# Antibody Fv substitutions against an archaeal exosome protein

The target was an exosome protein from unclassified Candidatus Bathyarchaeota, possibly just one domain of it.

Target sequence: MPRNPRDLVEIEAYAHATEDPDRVKAAIENILPERFKGNVVYIREKLEGHYGNPIIVYRVNVENASEEFLLSLLERMSWEDKVSLRRNLDMHIGRHKILYLRFDKQEAYLGRLRAGYSDPICVRLKLKPHVFKKLPSLLELEGG

Starting Fv, numbered sequentially along each chain: VH: EVQLVESGGGLVQPKGSLKLSCAASGFSITLNLYNWVRQAPGKGLEWVARIVVLLDSNVTYYADSVKDRFTISRDDSQSMLYLQMNNLKTEDTAMYYCVRVLKQYWGQGTSVTVSS VL: DIQMTQSPASLSASVGETVTITCRASGNILGRLAWFQQKQGKSPQLLVYNADNLKDGVPSRFSGSGSGTQYSLKINSLQPEDFGSYYCQHYNFDSGTFGGGTKLEIK

Predicted complex (target, then binder):
Amino acid sequence: MPRNPRDLVEIEAYAHATEDPDRVKAAIENILPERFKGNVVYIREKLEGHYGNPIIVYRVNVENASEEFLLSLLERMSWEDKVSLRRNLDMHIGRHKILYLRFDKQEAYLGRLRAGYSDPICVRLKLKPHVFKKLPSLLELEGG
Amino acid sequence: EVQLVESGGGLVQPKGSLKLSCAASGFSITLNLYNWVRQAPGKGLEWVARIVVLLDSNVTYYADSVKDRFTISRDDSQSMLYLQMNNLKTEDTAMYYCVRVLKQYWGQGTSVTVSS
Amino acid sequence: DIQMTQSPASLSASVGETVTITCRASGNILGRLAWFQQKQGKSPQLLVYNADNLKDGVPSRFSGSGSGTQYSLKINSLQPEDFGSYYCQHYNFDSGTFGGGTKLEIK
Repeated sequence: MPRNPRDLVEIEAYAHATEDPDRVKAAIENILPERFKGNVVYIREKLEGHYGNPIIVYRVNVENASEEFLLSLLERMSWEDKVSLRRNLDMHIGRHKILYLRFDKQEAYLGRLRAGYSDPICVRLKLKPHVFKKLPSLLELEGG
Repeated sequence: EVQLVESGGGLVQPKGSLKLSCAASGFSITLNLYNWVRQAPGKGLEWVARIVVLLDSNVTYYADSVKDRFTISRDDSQSMLYLQMNNLKTEDTAMYYCVRVLKQYWGQGTSVTVSS
Repeated sequence: DIQMTQSPASLSASVGETVTITCRASGNILGRLAWFQQKQGKSPQLLVYNADNLKDGVPSRFSGSGSGTQYSLKINSLQPEDFGSYYCQHYNFDSGTFGGGTKLEIK
């Protein structure tokens, strides 16, 4: 059975010693489209930080869902963040047609998708080639 | 120029069927979300159904009031969305709108009257 | 299923006044709320999405706010073109429930 890495969603977030891990998990849950809430497997890893403090890493992988996630995120992202993403698209694209998005953990816990770069929830969308080619047009400004 | 044009409305008896069309022009219908929304005369807006139009597939969702009676579909080659309405009831009487969600755009609506 | 309770059902106001329309959800909708304006005989138009994001081209006298189960649309300094019907909508990827509407009329 061949694996298809071109249609994969990867989500990762850290819960540092001063954070409630359940809140970080809830923030990830709020990023998921509704049909995936409670229906994904969380990989939970306990690590030790520089000073011996515990760190929890949450990872979620969802196969065959990158288009659905992309459309769900575009419906929920603020206008300002979509404008910024479009203008800086080259900084959000990695090798192998991966779209990298970073969301503020606290905003996500509150249910809002806002770009954040300090200790964010990281979302990686491994897109099919045709979807990847359409990213600029999908990100064109709303209302104008 | 972006346009969404609904058609196929009319007068139909209870328990009858009707197929609404939504013709899209000026854009590709793929990789977007579309709603059907209805408005009974003198009443408010009611969400009816959604289709998530992926490249090679779609995902559909329905309001409880129309589930198992209505089916939303697409025809990419004709740039069309459809709403098949079966087992119609008088409470389905409404103006029906086709709505593109990303870069939001509303059609002008098509009127459906279910009456004996 | 989330139910949306919009109030008031009707509202009379004069040009230049400030009005507020509210929607209450039966459960936490996480800011997934839009506001629409519908003028008589026309299709609805989007004003606000994500609770507080103003759609491009909408006058700044409109603003949305709220979180959890309570949301509001505020219209500062009403203009003649602002009279009509207003609807909130809770939207999720798999649903799109509207409030009952508010008819805003000239006093």

All structures, and all judgments of whether binding rose, fell or held, came from computation rather than measurement.

## Light-chain loops and heavy-chain position 50

With lysine in place of light-chain Leu30, predicted affinity showed no departure from the reference, meaning the best design so far (here, the starting Fv). Leucine had rested against target Gly111 in CDR-L1. Lysine kept that contact and hydrogen-bonded to target Asn30, while heavy-chain Thr30 gained a bond to target Lys134. Exposed hydrogen bonds compete with water, which may be why neither paid off. Leucine stayed.

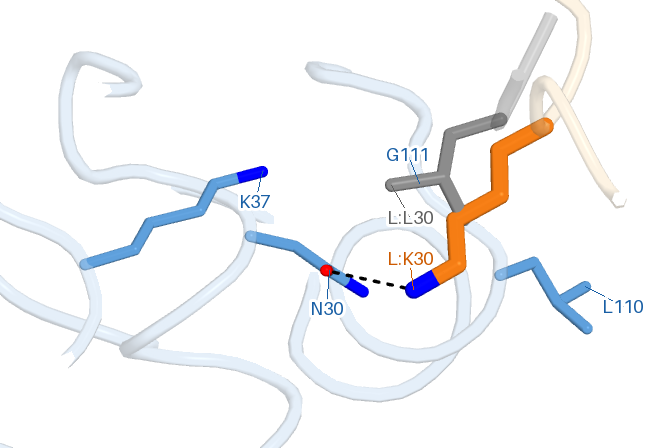
Lysine in place of light-chain Leu30, with the old side chain gray, the new one orange, and target Asn30, Lys37, Leu110 and Gly111 blue. Each close-up shows one of several predicted models, with close polar atoms joined by dashes; only those that persist from model to model count as bonds in the text.

The modeled complex suggested that lysine in place of heavy-chain Arg50 loosened binding. This CDR-H2 arginine had formed a salt bridge with target Glu75, which lysine hardly reached. The charge was unchanged, so arginine's length and broad guanidinium group probably mattered, and it was kept.

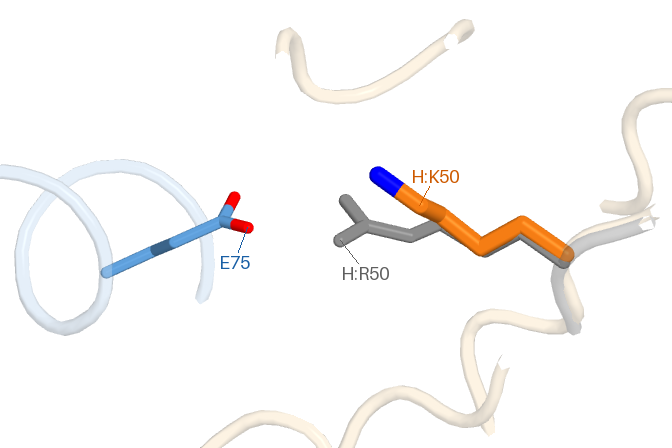
Lysine in place of heavy-chain Arg50, with target Glu75.

The mutant with tryptophan in place of light-chain Asn50 was expected to bind less avidly than the reference. In CDR-L2, asparagine had hydrogen-bonded to the backbone of target Arg76 and Met77. Tryptophan instead lay against target Ser78 and Arg112, and that packing apparently could not replace a small amide's fit to the backbone. Asparagine remained.

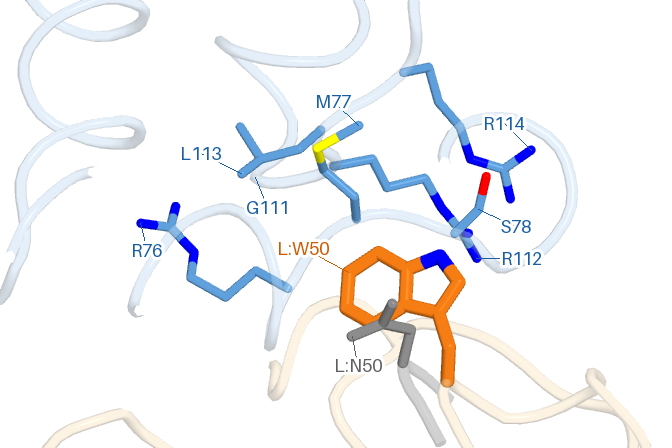
Tryptophan in place of light-chain Asn50, near target Arg76, Met77, Ser78 and Arg112.

As I read the prediction, phenylalanine in place of both light-chain Leu30 and Tyr91 was a non-event for binding. Phe30 added target Leu110 to the existing Gly111 contact. In CDR-L3, Phe91 only grazed target Glu75, against which tyrosine had packed, and light-chain Asn50 lost its bond to target Met77. The effects may have canceled or simply been small, and neither substitution was kept.

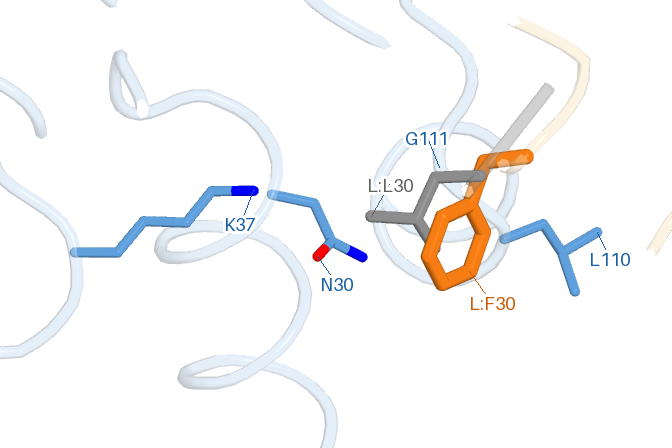
Phenylalanine in place of light-chain Leu30, near target Asn30, Lys37, Leu110 and Gly111.

## The first CDRs and the area around target Glu75

With serine in place of heavy-chain Thr30 and phenylalanine in place of light-chain Gly31, predicted affinity improved on the reference. Ser30, in CDR-H1, hydrogen-bonded to target Lys134, which threonine had only brushed. Phe31 packed against target Leu110 and Arg112, where glycine had made no lasting contact, and heavy-chain Leu33 now met target Glu75. Covering bare surface with a ring could have helped, but neither substitution was tested alone. Both went into the new reference.

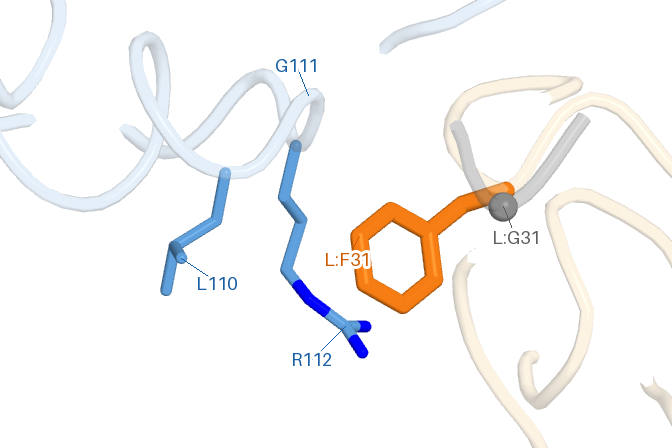
Phenylalanine in place of light-chain Gly31, with target Leu110, Gly111 and Arg112.

Arginine in place of light-chain Tyr91 tightened binding, according to the modeled complex. Tyrosine had merely leaned on target Glu75. Arginine formed a salt bridge with it and also reached the target's last residue, Gly144, packing there and hydrogen-bonding to its backbone. Light-chain Arg32 gained a salt bridge with target Glu34, although a few contacts elsewhere lapsed. A long cation plausibly suited this acidic pocket, and Arg91 was carried forward.

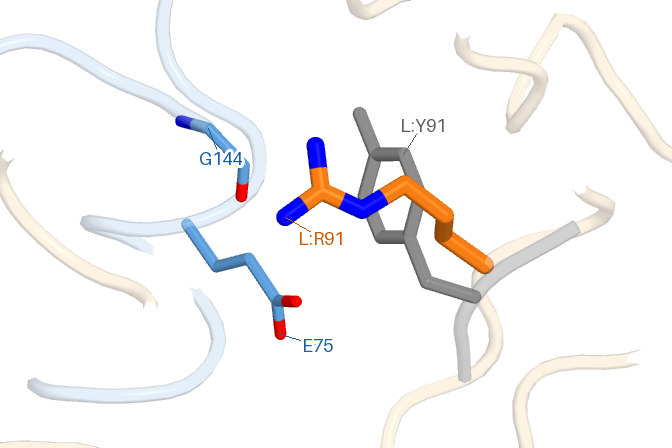
Arginine in place of light-chain Tyr91, with target Glu75 and Gly144.

A mutant carrying tyrosine in place of heavy-chain Arg50 and aspartate in place of light-chain Asn53 was predicted to bind less avidly than the reference. Tyrosine gave up the salt bridge to target Glu75, while aspartate, like asparagine, scarcely touched target Ser78. The links from heavy-chain Asp56 to target Lys128 and heavy-chain Tyr61 to target Glu68 also disappeared. Given the earlier lysine mutant, I suspected position 50, though aspartate could not be cleared. Both were dropped.

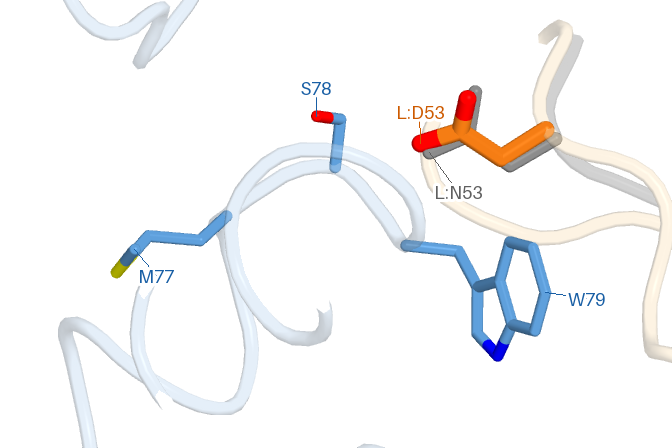
Aspartate in place of light-chain Asn53, near target Met77, Ser78 and Trp79.

To my eye, methionine in place of light-chain Phe31 made no difference to predicted binding. The ring had spanned target Leu110, Gly111 and Arg112 in the reference. Methionine held only Arg112, while light-chain Leu30 picked up target Asn30. An aromatic ring therefore seemed optional here, though phenylalanine stayed.

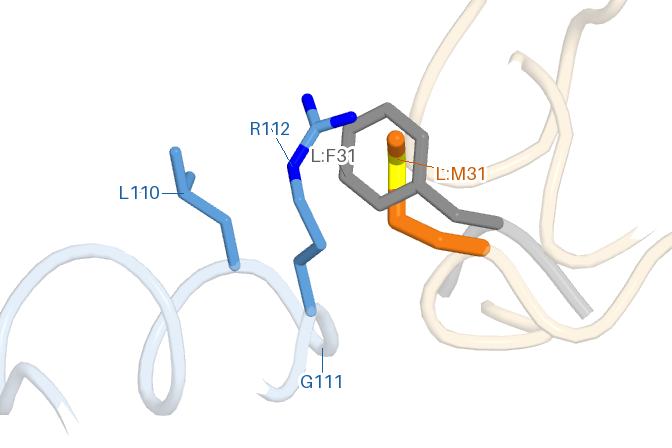
Methionine in place of light-chain Phe31, with target Leu110, Gly111 and Arg112.

## CDR-H2 and the light-chain flank

For methionine in place of heavy-chain Leu54, computed affinity stayed level with the reference. Leucine had packed against target Glu67, and methionine extended that contact to Glu68. Both hydrophobic side chains could presumably lie along the glutamates' carbon stems, so the extra reach added little. Leucine was retained.

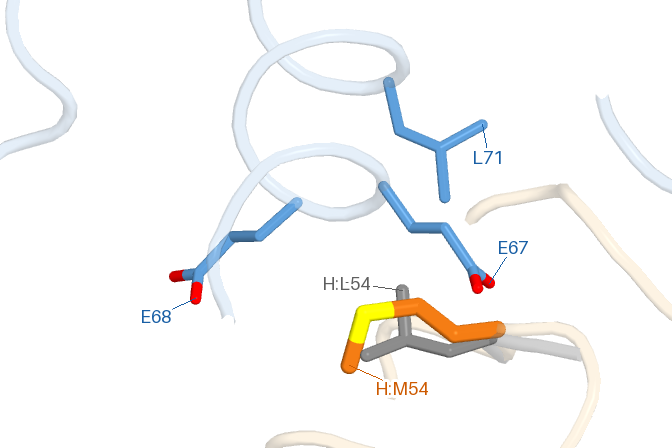
Methionine in place of heavy-chain Leu54, with target Glu67, Glu68 and Leu71.

The model indicated that glutamine in place of light-chain Leu54 left binding unchanged. This CDR-L2 leucine had only skimmed target Glu142, and glutamine had no stable partner. The position was probably too peripheral to matter, and the reference stood.

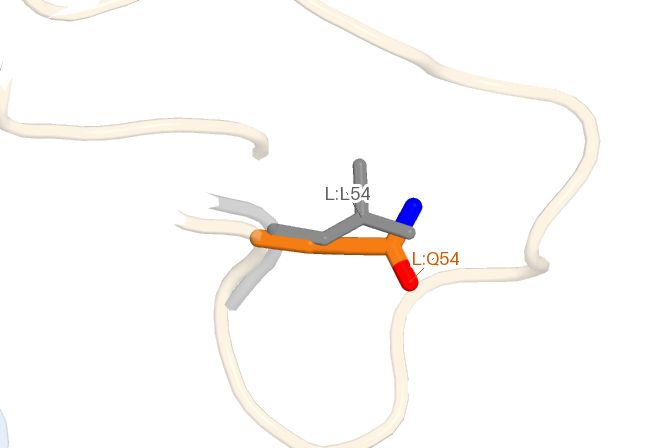
Glutamine in place of light-chain Leu54, with no target residue close enough to be drawn.

The Fv with lysine in place of light-chain Arg32 was expected to bind as avidly as the reference. Either residue formed a salt bridge with target Glu34 and packed against target Arg76 despite the like charge; lysine also sat near target Lys37. Unlike heavy-chain position 50, this site seemed content with either cation. Arginine stayed.

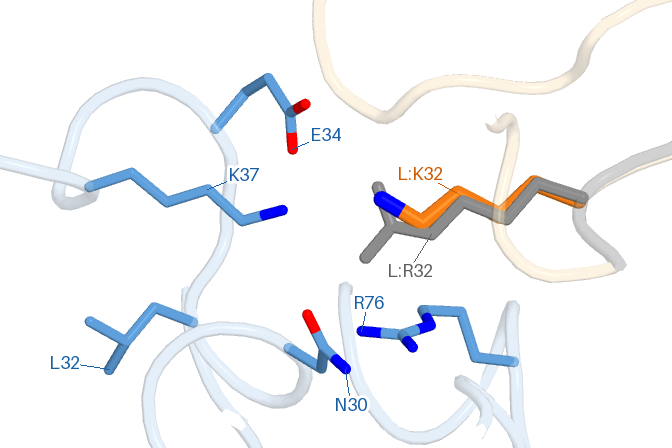
Lysine in place of light-chain Arg32, with target Glu34, Lys37 and Arg76.

The way I saw it, aspartate in place of heavy-chain Leu54 was a large loss for predicted binding. The Fv adopted a different pose, in which this position left target Glu67, packed against target Ser78 and hydrogen-bonded to the target's Trp79 backbone. Light-chain Arg32 lost target Glu34 and Arg76, and heavy-chain Leu31 lost target Leu138. Since methionine had been tolerated, repulsion from target Glu67 and Glu68 was a likely cause. The mutant was discarded.

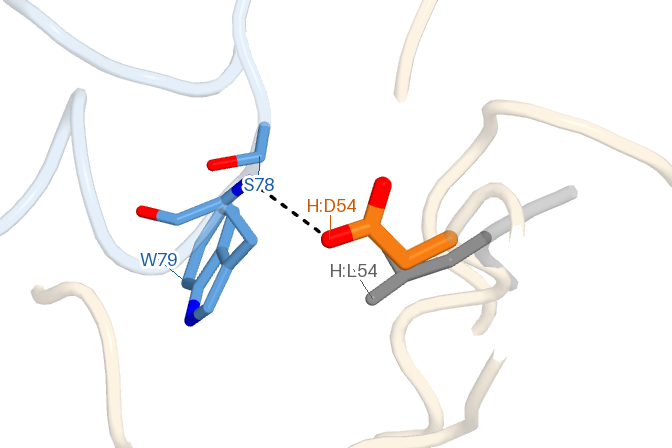
Aspartate in place of heavy-chain Leu54, with the old binder laid onto the new pose beside target Ser78 and Trp79.

With isoleucine in place of both heavy-chain Leu55 and light-chain Phe31, predicted affinity matched the reference. Ile55 preserved the backbone hydrogen bond to target Glu67 and the contact with target His130, and added packing against Glu67. Ile31 kept target Gly111 and Arg112 but lost Leu110. Both sites appeared to accept another hydrophobic shape, and neither substitution was adopted.

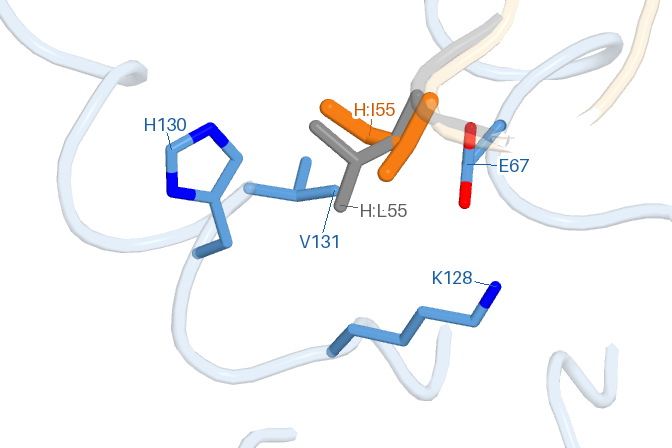
Isoleucine in place of heavy-chain Leu55, with target Glu67, Lys128, His130 and Val131.

## The third CDRs and heavy-chain position 55

In the modeled complex, tyrosine in place of light-chain Arg91 together with glycine in place of light-chain Phe93 did not change binding. Tyrosine traded the salt bridge with target Glu75 and the hold on target Gly144 for simple packing against Glu75. Glycine lost the packing against target Glu68 and Ser72 and a backbone bond to target Glu34. Heavy-chain Leu31, heavy-chain Leu55 and light-chain Tyr49 gained contacts, but these did not clearly explain the tie, given arginine's earlier benefit. The reference was kept.

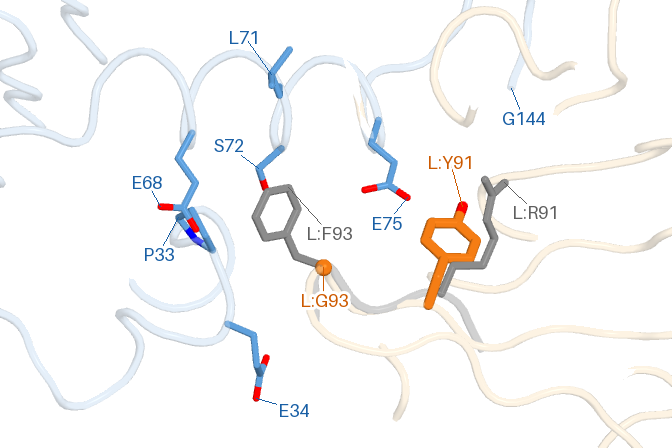
Tyrosine in place of light-chain Arg91 and glycine in place of light-chain Phe93, near target Glu34, Glu68, Ser72, Glu75 and Gly144.

The mutant with valine in place of heavy-chain Leu55 was predicted to bind about as avidly as the reference. Like isoleucine, valine kept the backbone bond to target Glu67 and packed against target Glu67 and His130. A bond made by the main chain can survive a side-chain swap, which may explain the tolerance. Leucine remained.

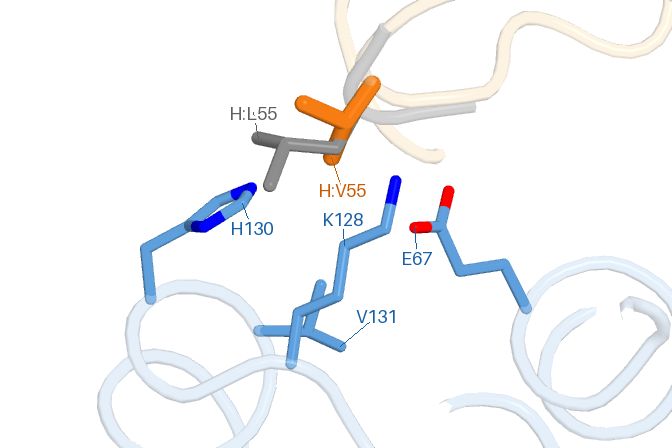
Valine in place of heavy-chain Leu55, with target Glu67, Lys128, His130 and Val131.

I took glutamate in place of light-chain Arg91 to be a loss for predicted binding. The salt bridge with target Glu75 gave way to two neighboring negative charges, and the contacts with target Gly144 vanished. Neutral rings had been tolerated here, so repulsion probably added to the cost of the missing contacts. Arginine was retained.

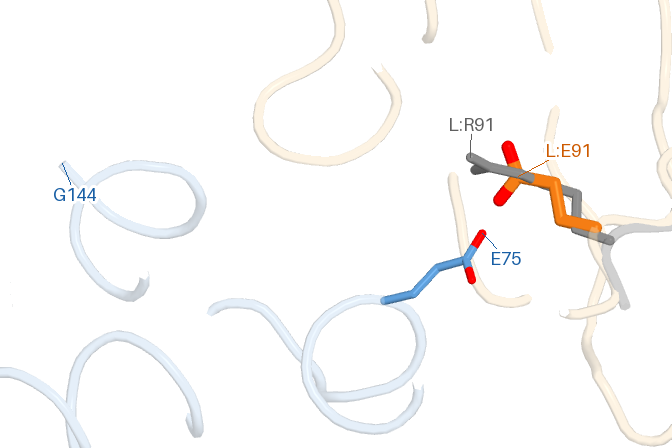
Glutamate in place of light-chain Arg91, with target Glu75 and Gly144.

With isoleucine in place of heavy-chain Val101, computed affinity rose above the reference. Both residues packed against target Glu75 from CDR-H3. Elsewhere, heavy-chain Leu55 gained target Val131, and light-chain Tyr49 hydrogen-bonded to target Glu142 and the Trp79 backbone. The extra carbon may have made a snugger fit, although the local contacts did not establish that. Ile101 was kept.

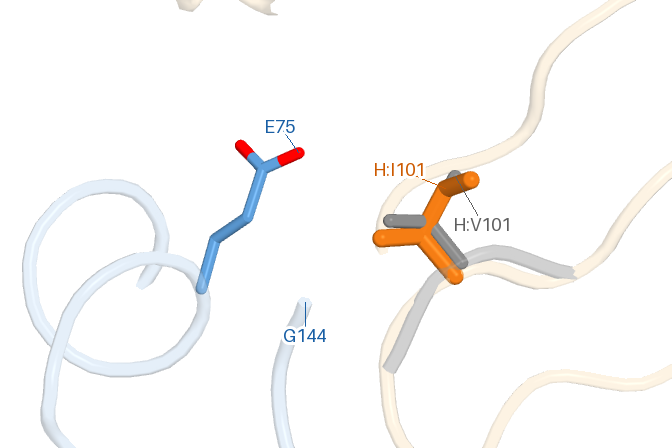
Isoleucine in place of heavy-chain Val101, with target Glu75 and Gly144.

## What the target wanted across the interface

The best design overall carried heavy-chain Ser30 and Ile101 with light-chain Phe31 and Arg91. Its predicted binding was far better than that of the starting Fv, and its interface was modeled with confidence.

Final sequence: VH: EVQLVESGGGLVQPKGSLKLSCAASGFSISLNLYNWVRQAPGKGLEWVARIVVLLDSNVTYYADSVKDRFTISRDDSQSMLYLQMNNLKTEDTAMYYCVRILKQYWGQGTSVTVSS VL: DIQMTQSPASLSASVGETVTITCRASGNILFRLAWFQQKQGKSPQLLVYNADNLKDGVPSRFSGSGSGTQYSLKINSLQPEDFGSYYCQHRNFDSGTFGGGTKLEIK

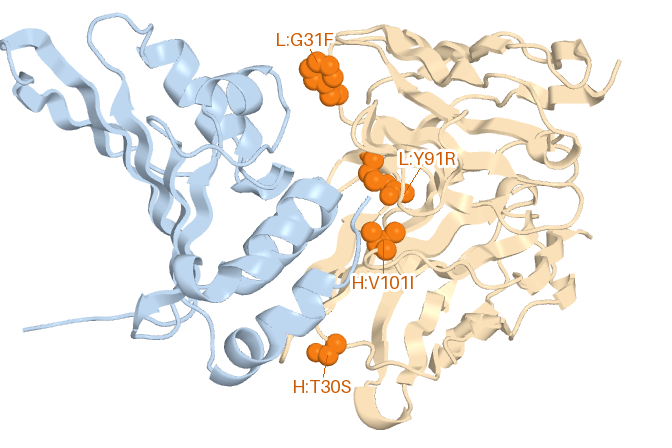
The whole final complex, with the target pale blue, the binder pale orange and the side chains that differ from the start as orange spheres.

The predictions favored surrounding target Glu75 with positive charge and aliphatic packing: arginine specifically at heavy-chain 50, isoleucine over valine at heavy-chain 101, and leucines at heavy-chain 33 and 102 alongside. Arginine was also favored at light-chain 91, although the final model showed it holding target Gly144 without the Glu75 salt bridge, and it was dispensable in the mutant with light-chain Gly93.

Around that center, the models favored hydrophobic residues at heavy-chain 54 and 55, beside target Glu67 and His130, and asparagine at light-chain 50 for the target's Arg76 backbone. Several hydrophobic side chains served at light-chain 31, over target Arg112, and either cation served at light-chain 32, facing target Glu34. Heavy-chain Leu31 against target Val131, Lys134 and Leu138, and light-chain Tyr49 along the target's tail, also supported the interface but were never varied.

The predictions argued against replacing heavy-chain Arg50, putting a bulky ring at light-chain 50, and placing acids beside the target's glutamates, whether at light-chain 91 or, most severely, heavy-chain 54.